# Mutating a minibinder against a Chromatiaceae phosphatase-domain protein

The starting design is a 74-residue minibinder that lays a strand and a helix against its target, a serine/threonine-specific protein phosphatase domain-containing protein from Chromatiaceae.

Target sequence: MLGDLHGMAHALERLLDLAGFDRACDLVWSLGDLIDRGPYSQRCLELLDEPWFRAIRGNHEQLLLDAADDRDAWLQWTVNGGDWSLGYAWDDPALRARLAALPWACELTTQVGRIGLVHADVDRTCDWPQLLAALAADRGLTRQTALWSRSSANQAMRGLPGRQVPGVDLVLVGHTIMTRSFQWGNLWFMDSGAVVTDDPSAALSMLEVHPTLKLWSLPTAHDPITSQWWSGQMDRVAAAQARRSSGSGARAPGSVPGDQEGDQARPP

Starting design: MILFDVEIEPYISREDGRRYARFRIYVYDSARGGRTTLVDEYEFDVAEDPSPWEFIRDYVARKRAELERERRRR

Predicted starting complex, target first:
């Protein structure tokens, strides 16, 4: 089980080599957030074509899916790191069909027990079967919690007692960057901030669940590829802001028109 | 690295029965302890302001610039 990837395809290759992963015999389950922020979002999407790679849907994949149908969803995606898509056919129906086929949650039967996968969190009043049923019914509040909630992560960081999600042996979650991957009750936090390569604790985390639980951690701090990518992103952001101050421009290929930018009073 | 994470939560207020959108703006800043923190929250009445994204985008741009300046002072 693999934590948030965010375009770090080169780090995944190194982590798989470190763990001795056999692409012919072994299987990876990603917790989503394959795209945005890092240098190789397109390569990470191409992993969905590999027979050894599976994923659940993260909030960043849902932002991409929503962006084709809603200008505001596109704006939200770009604010959340989706601007890499300007030179990419992100609205391709085949790509969108692959991403739409990703579940918001799944359950795996393994030698170490029944393992639930969900991108961000389980509502504190839910057991695991209730979460699955509510997601199957496409209940909006359940989806919001599953993709965006930081509640369990925040409680864990405050040192509160571990949660026990009933109806499953272990639940793996990502989304909220932690200084390391660790277990809290029967939740396991898998996002160790692989993309934040100027943080000395940055790592890509993978929990091996066969034959036993083993955590693999690849340090990503000081990765020169990602550092160079971020320098280029900051230059493009500055250029885009200058163009908006001059009053015009398309923001995404074949979608939402560019916005006017100015300093505005804060809403109440 | 400074990462922004903007969550939208739609809801119906129990006080007036009107539809609102709550925007939660989270920041991860590696220079500030490497934690994701909620830096601001805005609520918009959907009928009165159905698309506040120009305001939110402008806020994020200003906040990024502020945080970048503070990083350079260190």

Along the binder's first strand, the backbone of Phe4, Val6 and Ile8 hydrogen-bonds to target Arg37, Gln76, Asn80 and Gln144. Binder Met1 and Tyr28 settle on the target loop around Val196, while Trp53, on the binder's helix, rests against the target helix bearing Leu75 and Val79.

All structures and binding effects here are a model's predictions, presumably reasonable but not measured.

## Candidate 1

Q: Real talk, is phenylalanine in place of binder Arg57 bad news for binding?

A: No, good news: predicted binding rises. Arginine at this helix position touches target Val79 but puts its positive charge near target Arg244. Phenylalanine packs against both Leu75 and Val79 of the target, so it probably relieves repulsion while covering more nonpolar surface. The mutation is carried forward.

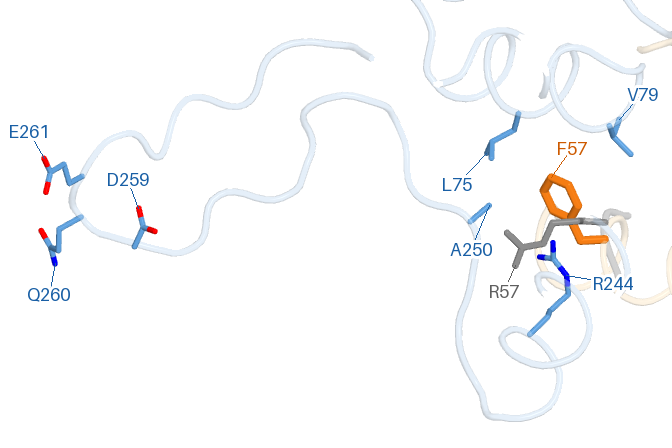
Phenylalanine (new, orange) in place of binder Arg57 (old, gray), with target residues including Leu75, Val79 and Arg244 in blue. In every panel, a dashed line is a polar contact in that particular model; the text follows the consensus of the predictions, so the two can differ.

## Candidate 2

Q: Does asparagine in place of binder Ala61 improve binding to the target?

A: No, it is predicted to be roughly neutral. This helix alanine only grazes target Gln241, and asparagine finds no lasting partner. The pose shifts and binder Trp53 loses its hydrogen bond to target Asp72, at no evident cost. Alanine stays.

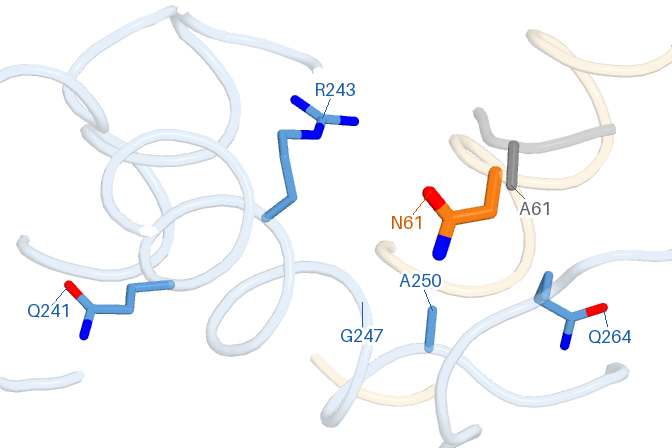
Asparagine in place of binder Ala61, with target Gln241 and Arg243.

## Candidate 3

Q: Should I prioritize a binder with serine in place of Glu9, lysine in place of Ala21 and aspartate in place of Ser51?

A: Yes, prioritize it; predicted binding rises. On the binder's second strand, Lys21 forms a salt bridge with target Asp72, where alanine had no stable contact. In a binder loop, Asp51 trades serine's light touch on target Asp72 for a salt bridge with target Arg71. Binder Ser9, like the glutamate before it, only brushes target Gln144. Charge pairing is a plausible reason for the gain, though no single mutation can be credited. All three are kept.

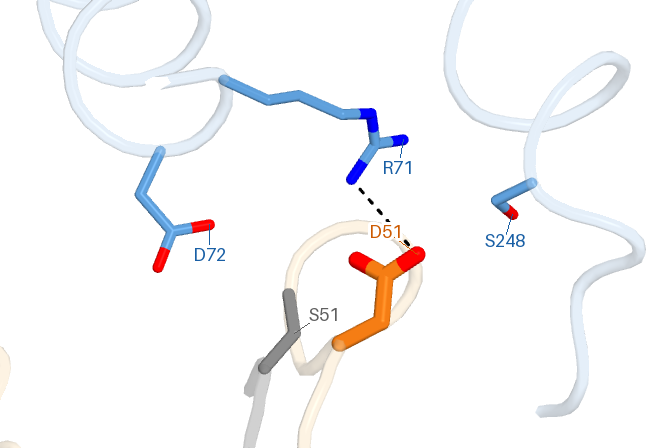
Aspartate in place of binder Ser51, with target Arg71 and Asp72.

## Candidate 4

Q: With tyrosine in place of Val6 and glutamine in place of Tyr26, does the binder retain, exceed or fall short of the binding of the best design so far?

A: It falls far short in the prediction. Binder Val6 had packed against target Val79, its backbone bonded to target Gln76 and Asn80, while binder Tyr26 lay against target Arg150. The mutant cannot be placed with confidence, so its contacts are unknown. A bulky ring might crowd the strand off the target, but either mutation could be responsible. Neither is kept.

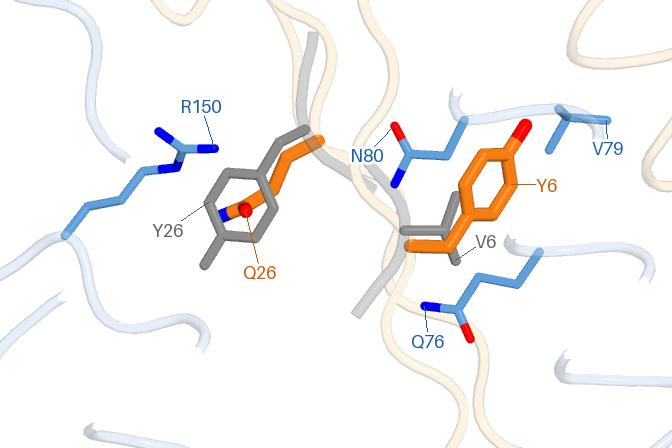
Tyrosine in place of binder Val6 and glutamine in place of binder Tyr26, with target Gln76, Val79, Asn80 and Arg150.

## Candidate 5

Q: True or false: relative to the best design so far, glutamine in place of binder Arg71 would favor binding?

A: False; predicted binding is about the same. The helix arginine forms a salt bridge with target Asp198, and glutamine holds on to nothing, so that bridge appears dispensable. Arginine stays.

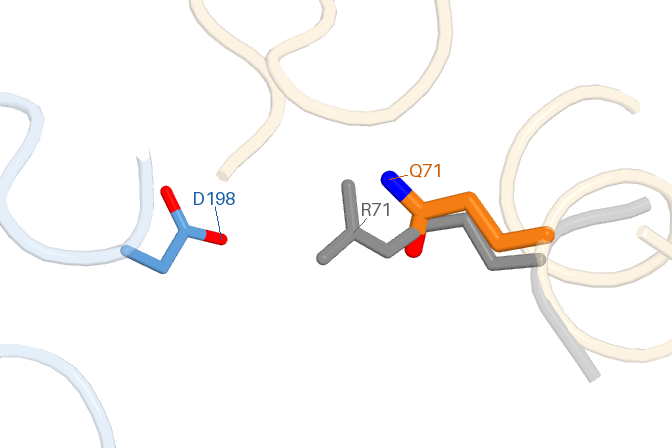
Glutamine in place of binder Arg71, with target Asp198.

## Candidate 6

Q: What is the expected outcome of phenylalanine in place of binder Met1 and glutamine in place of binder Tyr28?

A: Binding is likely impaired relative to the best design so far. At the binder's N-terminus, phenylalanine keeps most of methionine's contacts but exchanges target Val195 for Thr226. On the second strand, glutamine still touches target Ile177 and Val196 but lacks tyrosine's hydrogen bond to target Asp199. The rigid ring or the shorter amide may fit this target loop less well. Both are dropped.

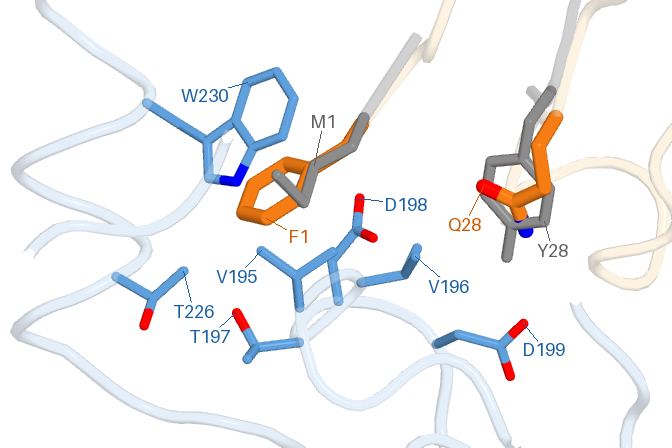
Phenylalanine in place of binder Met1 and glutamine in place of binder Tyr28, with target Val195, Val196, Asp199 and Trp230.

## Candidate 7

Q: Frankly, is lysine in place of binder Pro10 bad news for binding?

A: No, good news: modelled binding rises. Proline at this first-strand position has no steady partner, whereas lysine forms salt bridges with target Asp70 and Asp72. A long, positive side chain seems well suited to this acidic patch. Lysine is carried forward.

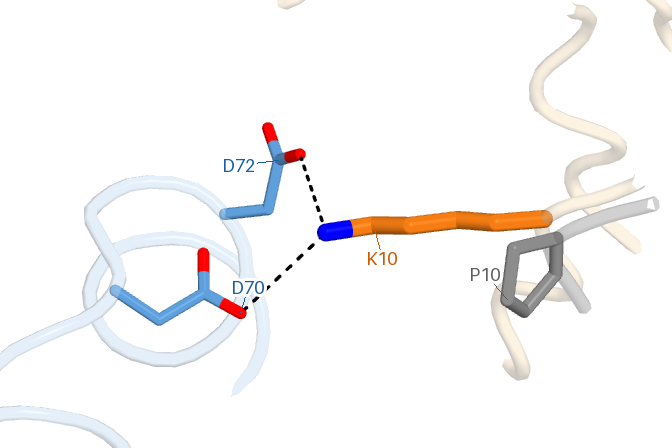
Lysine in place of binder Pro10, with target Asp70 and Asp72.

## Candidate 8

Q: Do alanine in place of binder Arg32 and leucine in place of binder Phe57 improve binding?

A: No, they make predicted binding worse. Binder loop position 32 has no lasting contact either way. Leucine keeps phenylalanine's contact with target Gln241 but loses target Leu75 and Val79, and binder Lys10 loses its bridge to target Asp72. Reduced nonpolar packing is a likely cause, although the mutations are not tested separately. Neither is kept.

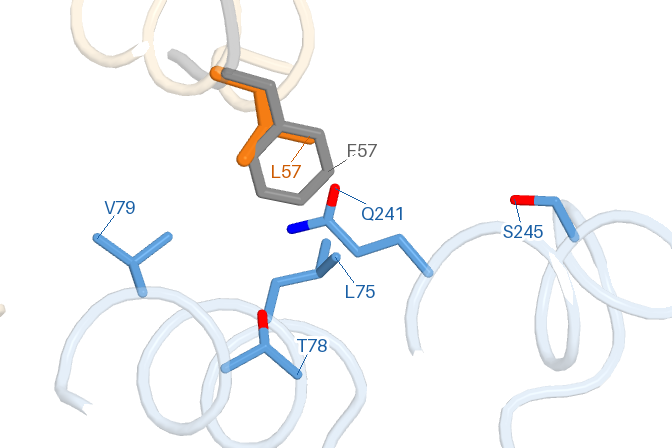
Leucine in place of binder Phe57, with target Leu75, Val79 and Gln241.

## Candidate 9

Q: Should I prioritize a binder with tyrosine in place of Glu7 and asparagine in place of Lys21?

A: No, deprioritize it; predicted binding falls sharply. On the first strand, tyrosine still lies against target Trp148 but lacks glutamate's hydrogen bond to target Gln144. Asparagine gives up lysine's salt bridge to target Asp72. The binder shifts, and its Phe4 backbone loses the bond to target Arg37. Either mutation could contribute, and both are dropped.

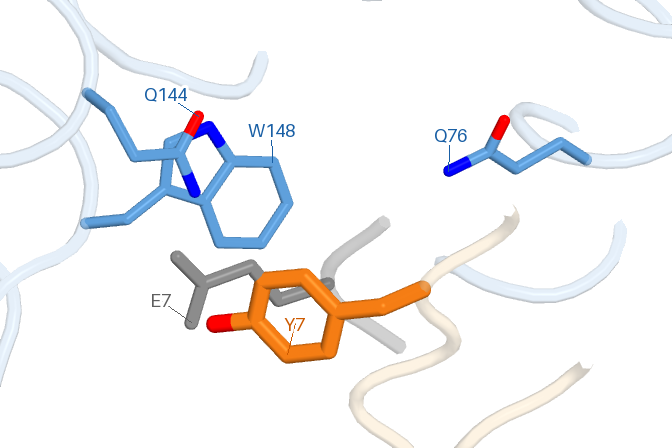
Tyrosine in place of binder Glu7, with target Gln76, Gln144 and Trp148.

## Candidate 10

Q: With phenylalanine in place of Glu7, does the binder match, exceed or fall short of the best design so far?

A: Its computed binding falls far short. Again the ring touches target Trp148, the hydrogen bonds to target Gln144 from this side chain and to target Arg37 from binder Phe4 disappear, and the pose moves. Here one mutation suffices, suggesting that glutamate helps seat the strand in a way a large aromatic cannot. Glutamate stays.

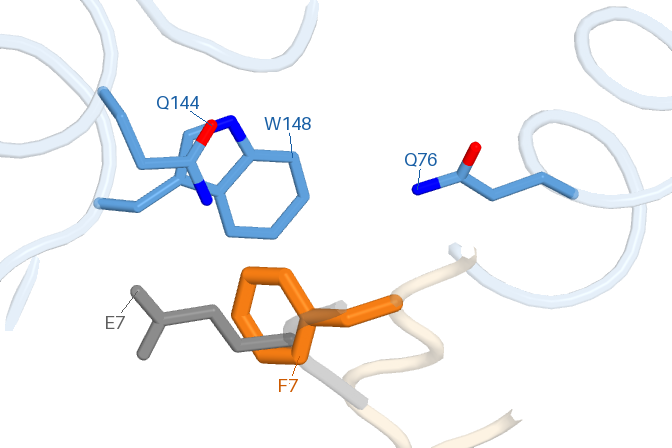
Phenylalanine in place of binder Glu7, with target Gln76, Gln144 and Trp148.

## Candidate 11

Q: True or false: glutamine in place of Ile8, valine in place of Lys21 and alanine in place of Phe57 would help the binder?

A: False; they are predicted to disfavor binding. Binder Gln8 keeps the backbone bond to target Gln144 but loses isoleucine's packing against target Gln76. Valine loses the salt bridge to target Asp72, and alanine no longer reaches target Leu75, Val79 or Gln241. Any of these losses could matter, and none of the mutations is kept.

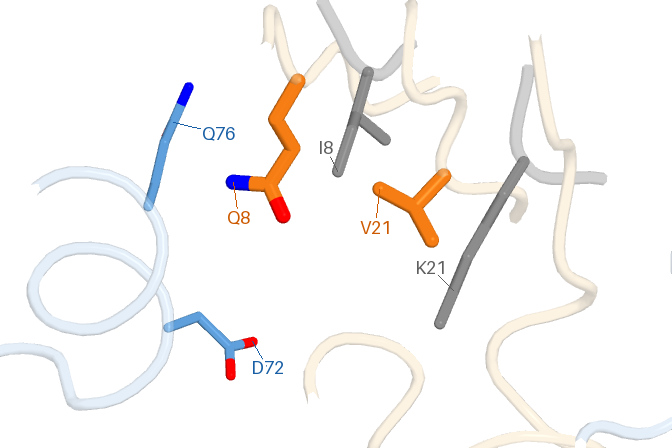
Glutamine in place of binder Ile8 and valine in place of binder Lys21, with target Asp72 and Gln76.

## Candidate 12

Q: What outcome is expected from leucine in place of binder Ile8?

A: Binding is expected to be impaired relative to the best design so far. The backbone bond to target Gln144 holds, but the side chain moves from target Gln76 to Asp72. Farther away, binder Leu3 loses target Arg37 and Val196, and binder Tyr28 loses target Ile177, though new contacts form nearby. The different branching may alter how the strand sits in this sequence. Isoleucine stays in the best design so far.

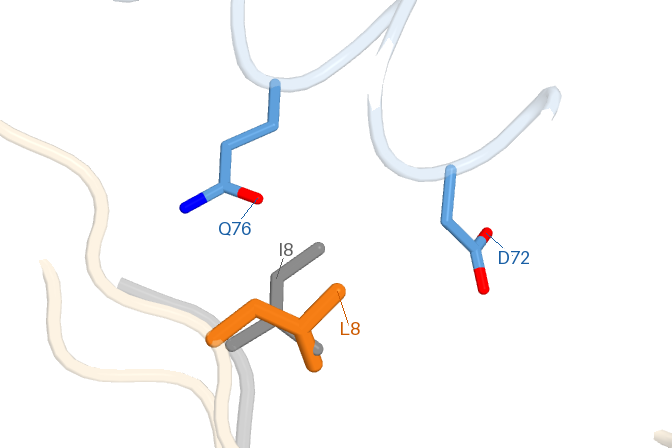
Leucine in place of binder Ile8, with target Asp72 and Gln76.

## Candidate 13

Q: Real talk, is leucine in place of binder Ile8, together with glycine in place of binder Asp40, bad news?

A: No, good news: predicted binding rises. Leucine again trades target Gln76 for Asp72, and binder Lys10 now also packs against that aspartate. Binder Leu3 loses target Val196 but keeps target Arg37. Since leucine alone does worse, glycine makes the difference in this pairing. Yet position 40, on the binder's third strand, has no stable target contact before or after, so its contacts do not explain the gain. Both mutations are carried forward.

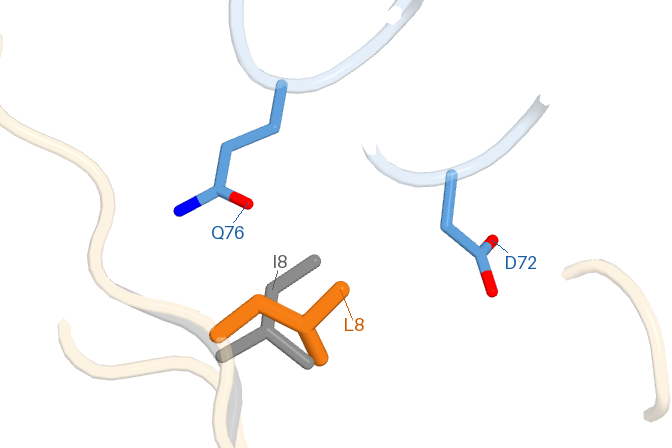
Leucine in place of binder Ile8, shown with target Asp72 and Gln76.

## Candidate 14

Q: Does the binder improve with valine in place of Asp49, aspartate in place of Glu54 and alanine in place of Asp58?

A: No, predicted binding is much worse. Binder positions 49, in a loop, and 58, in the helix, have no steady partner either way, while binder Asp54 gains a salt bridge to target Arg244. However, the pose shifts, parting binder Leu8 from target Asp72 and breaking the bridge from binder Lys10 to target Asp70. The harm may be indirect, through the binder's shape or charge. All three are dropped.

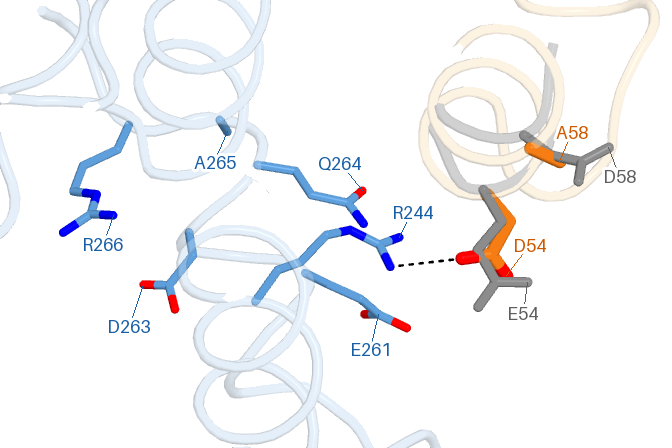
Aspartate in place of binder Glu54 and alanine in place of binder Asp58, with target Arg244, Glu261 and Arg266.

## Candidate 15

Q: Should I prioritize aspartate in place of binder Glu54 on its own?

A: No particular reason; predicted binding is essentially unchanged. Neither acid engages the target steadily from this helix position, and the bridge to target Arg244 does not recur. The previous candidate's loss therefore probably involves its other mutations. Glutamate stays.

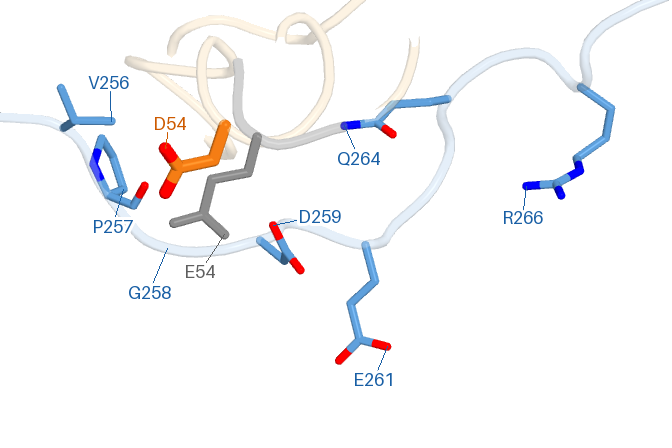
Aspartate in place of binder Glu54, with target Asp259, Glu261 and Arg266.

## Candidate 16

Q: With aspartate in place of Tyr26 and glutamine in place of Asp51, does the binder match, exceed or fall short of the best design so far?

A: Its modelled binding falls far short. Binder Asp26 replaces ring packing against target Arg150 with a salt bridge, while binder Gln51 loses the bridge to target Arg71 and only skims target Asp72. The pose changes, and binder Tyr28 comes off target Ile177 and Val196. The new charge pair evidently does not compensate, though the blame cannot be divided. Neither mutation is kept.

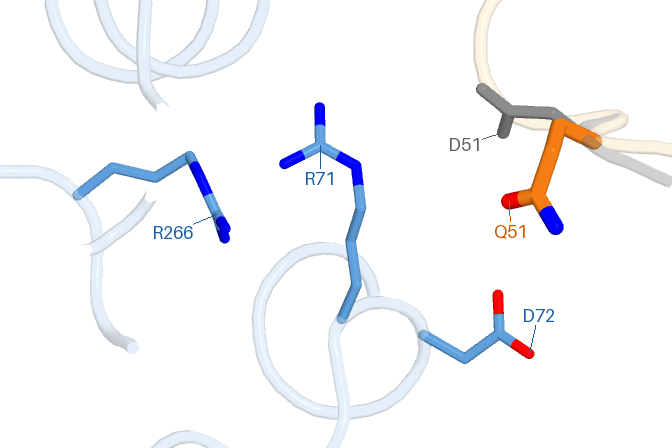
Glutamine in place of binder Asp51, with target Arg71, Asp72 and Arg266.

## Candidate 17

Q: True or false: phenylalanine in place of binder Tyr59 would favor binding?

A: False; binding is predicted to stay about the same. Neither ring makes a lasting target contact from this helix position, so the hydroxyl seems to matter little. Tyrosine stays.

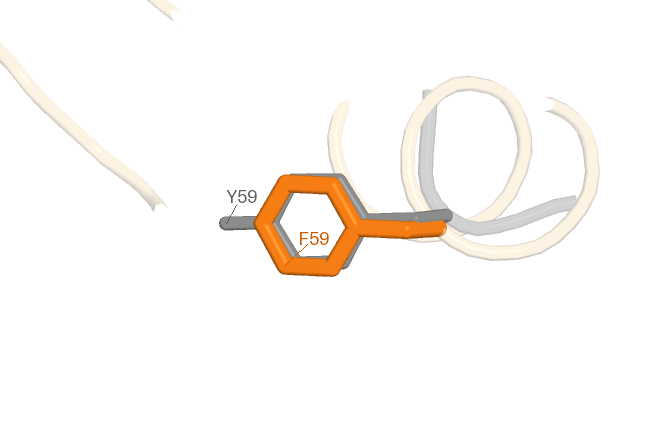
Phenylalanine in place of binder Tyr59, with no target residue near enough to draw.

## What this target wants

The best design overall is candidate 13, with a confidently modelled interface and far better predicted binding than the start. Its mutated residues are Leu8, Ser9, Lys10, Lys21, Gly40, Asp51 and Phe57.

Final design: MILFDVELSKYISREDGRRYKRFRIYVYDSARGGRTTLVGEYEFDVAEDPDPWEFIFDYVARKRAELERERRRR

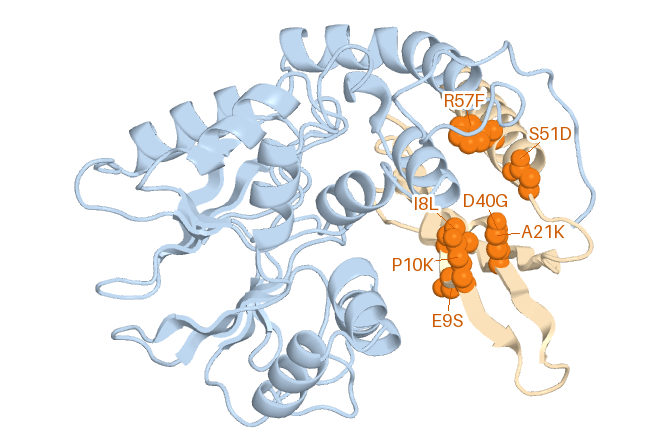
The final complex, with the target pale blue, the binder pale orange and side chains that differ from the start as orange spheres.

The predictions favor a first strand anchored through its backbone, with compact binder Val6 against target Val79 and binder Glu7 hydrogen-bonded to target Gln144. On the helix, they favor aromatic binder Phe57 over target Leu75 and Val79, next to binder Trp53. They also favor matched charges: binder Lys10 by target Asp70 and Asp72 and, on evidence from combined mutations, binder Lys21 by target Asp72 and binder Asp51 by target Arg71. Combined mutations likewise support keeping binder Met1, Tyr26 and Tyr28.

On the binder, the predictions argue against aromatics at position 7, arginine at 57, and leucine at 8 without Gly40. Less certainly, they discourage bulk at 6, smaller side chains at 57, and removing Asp49 and Asp58 together.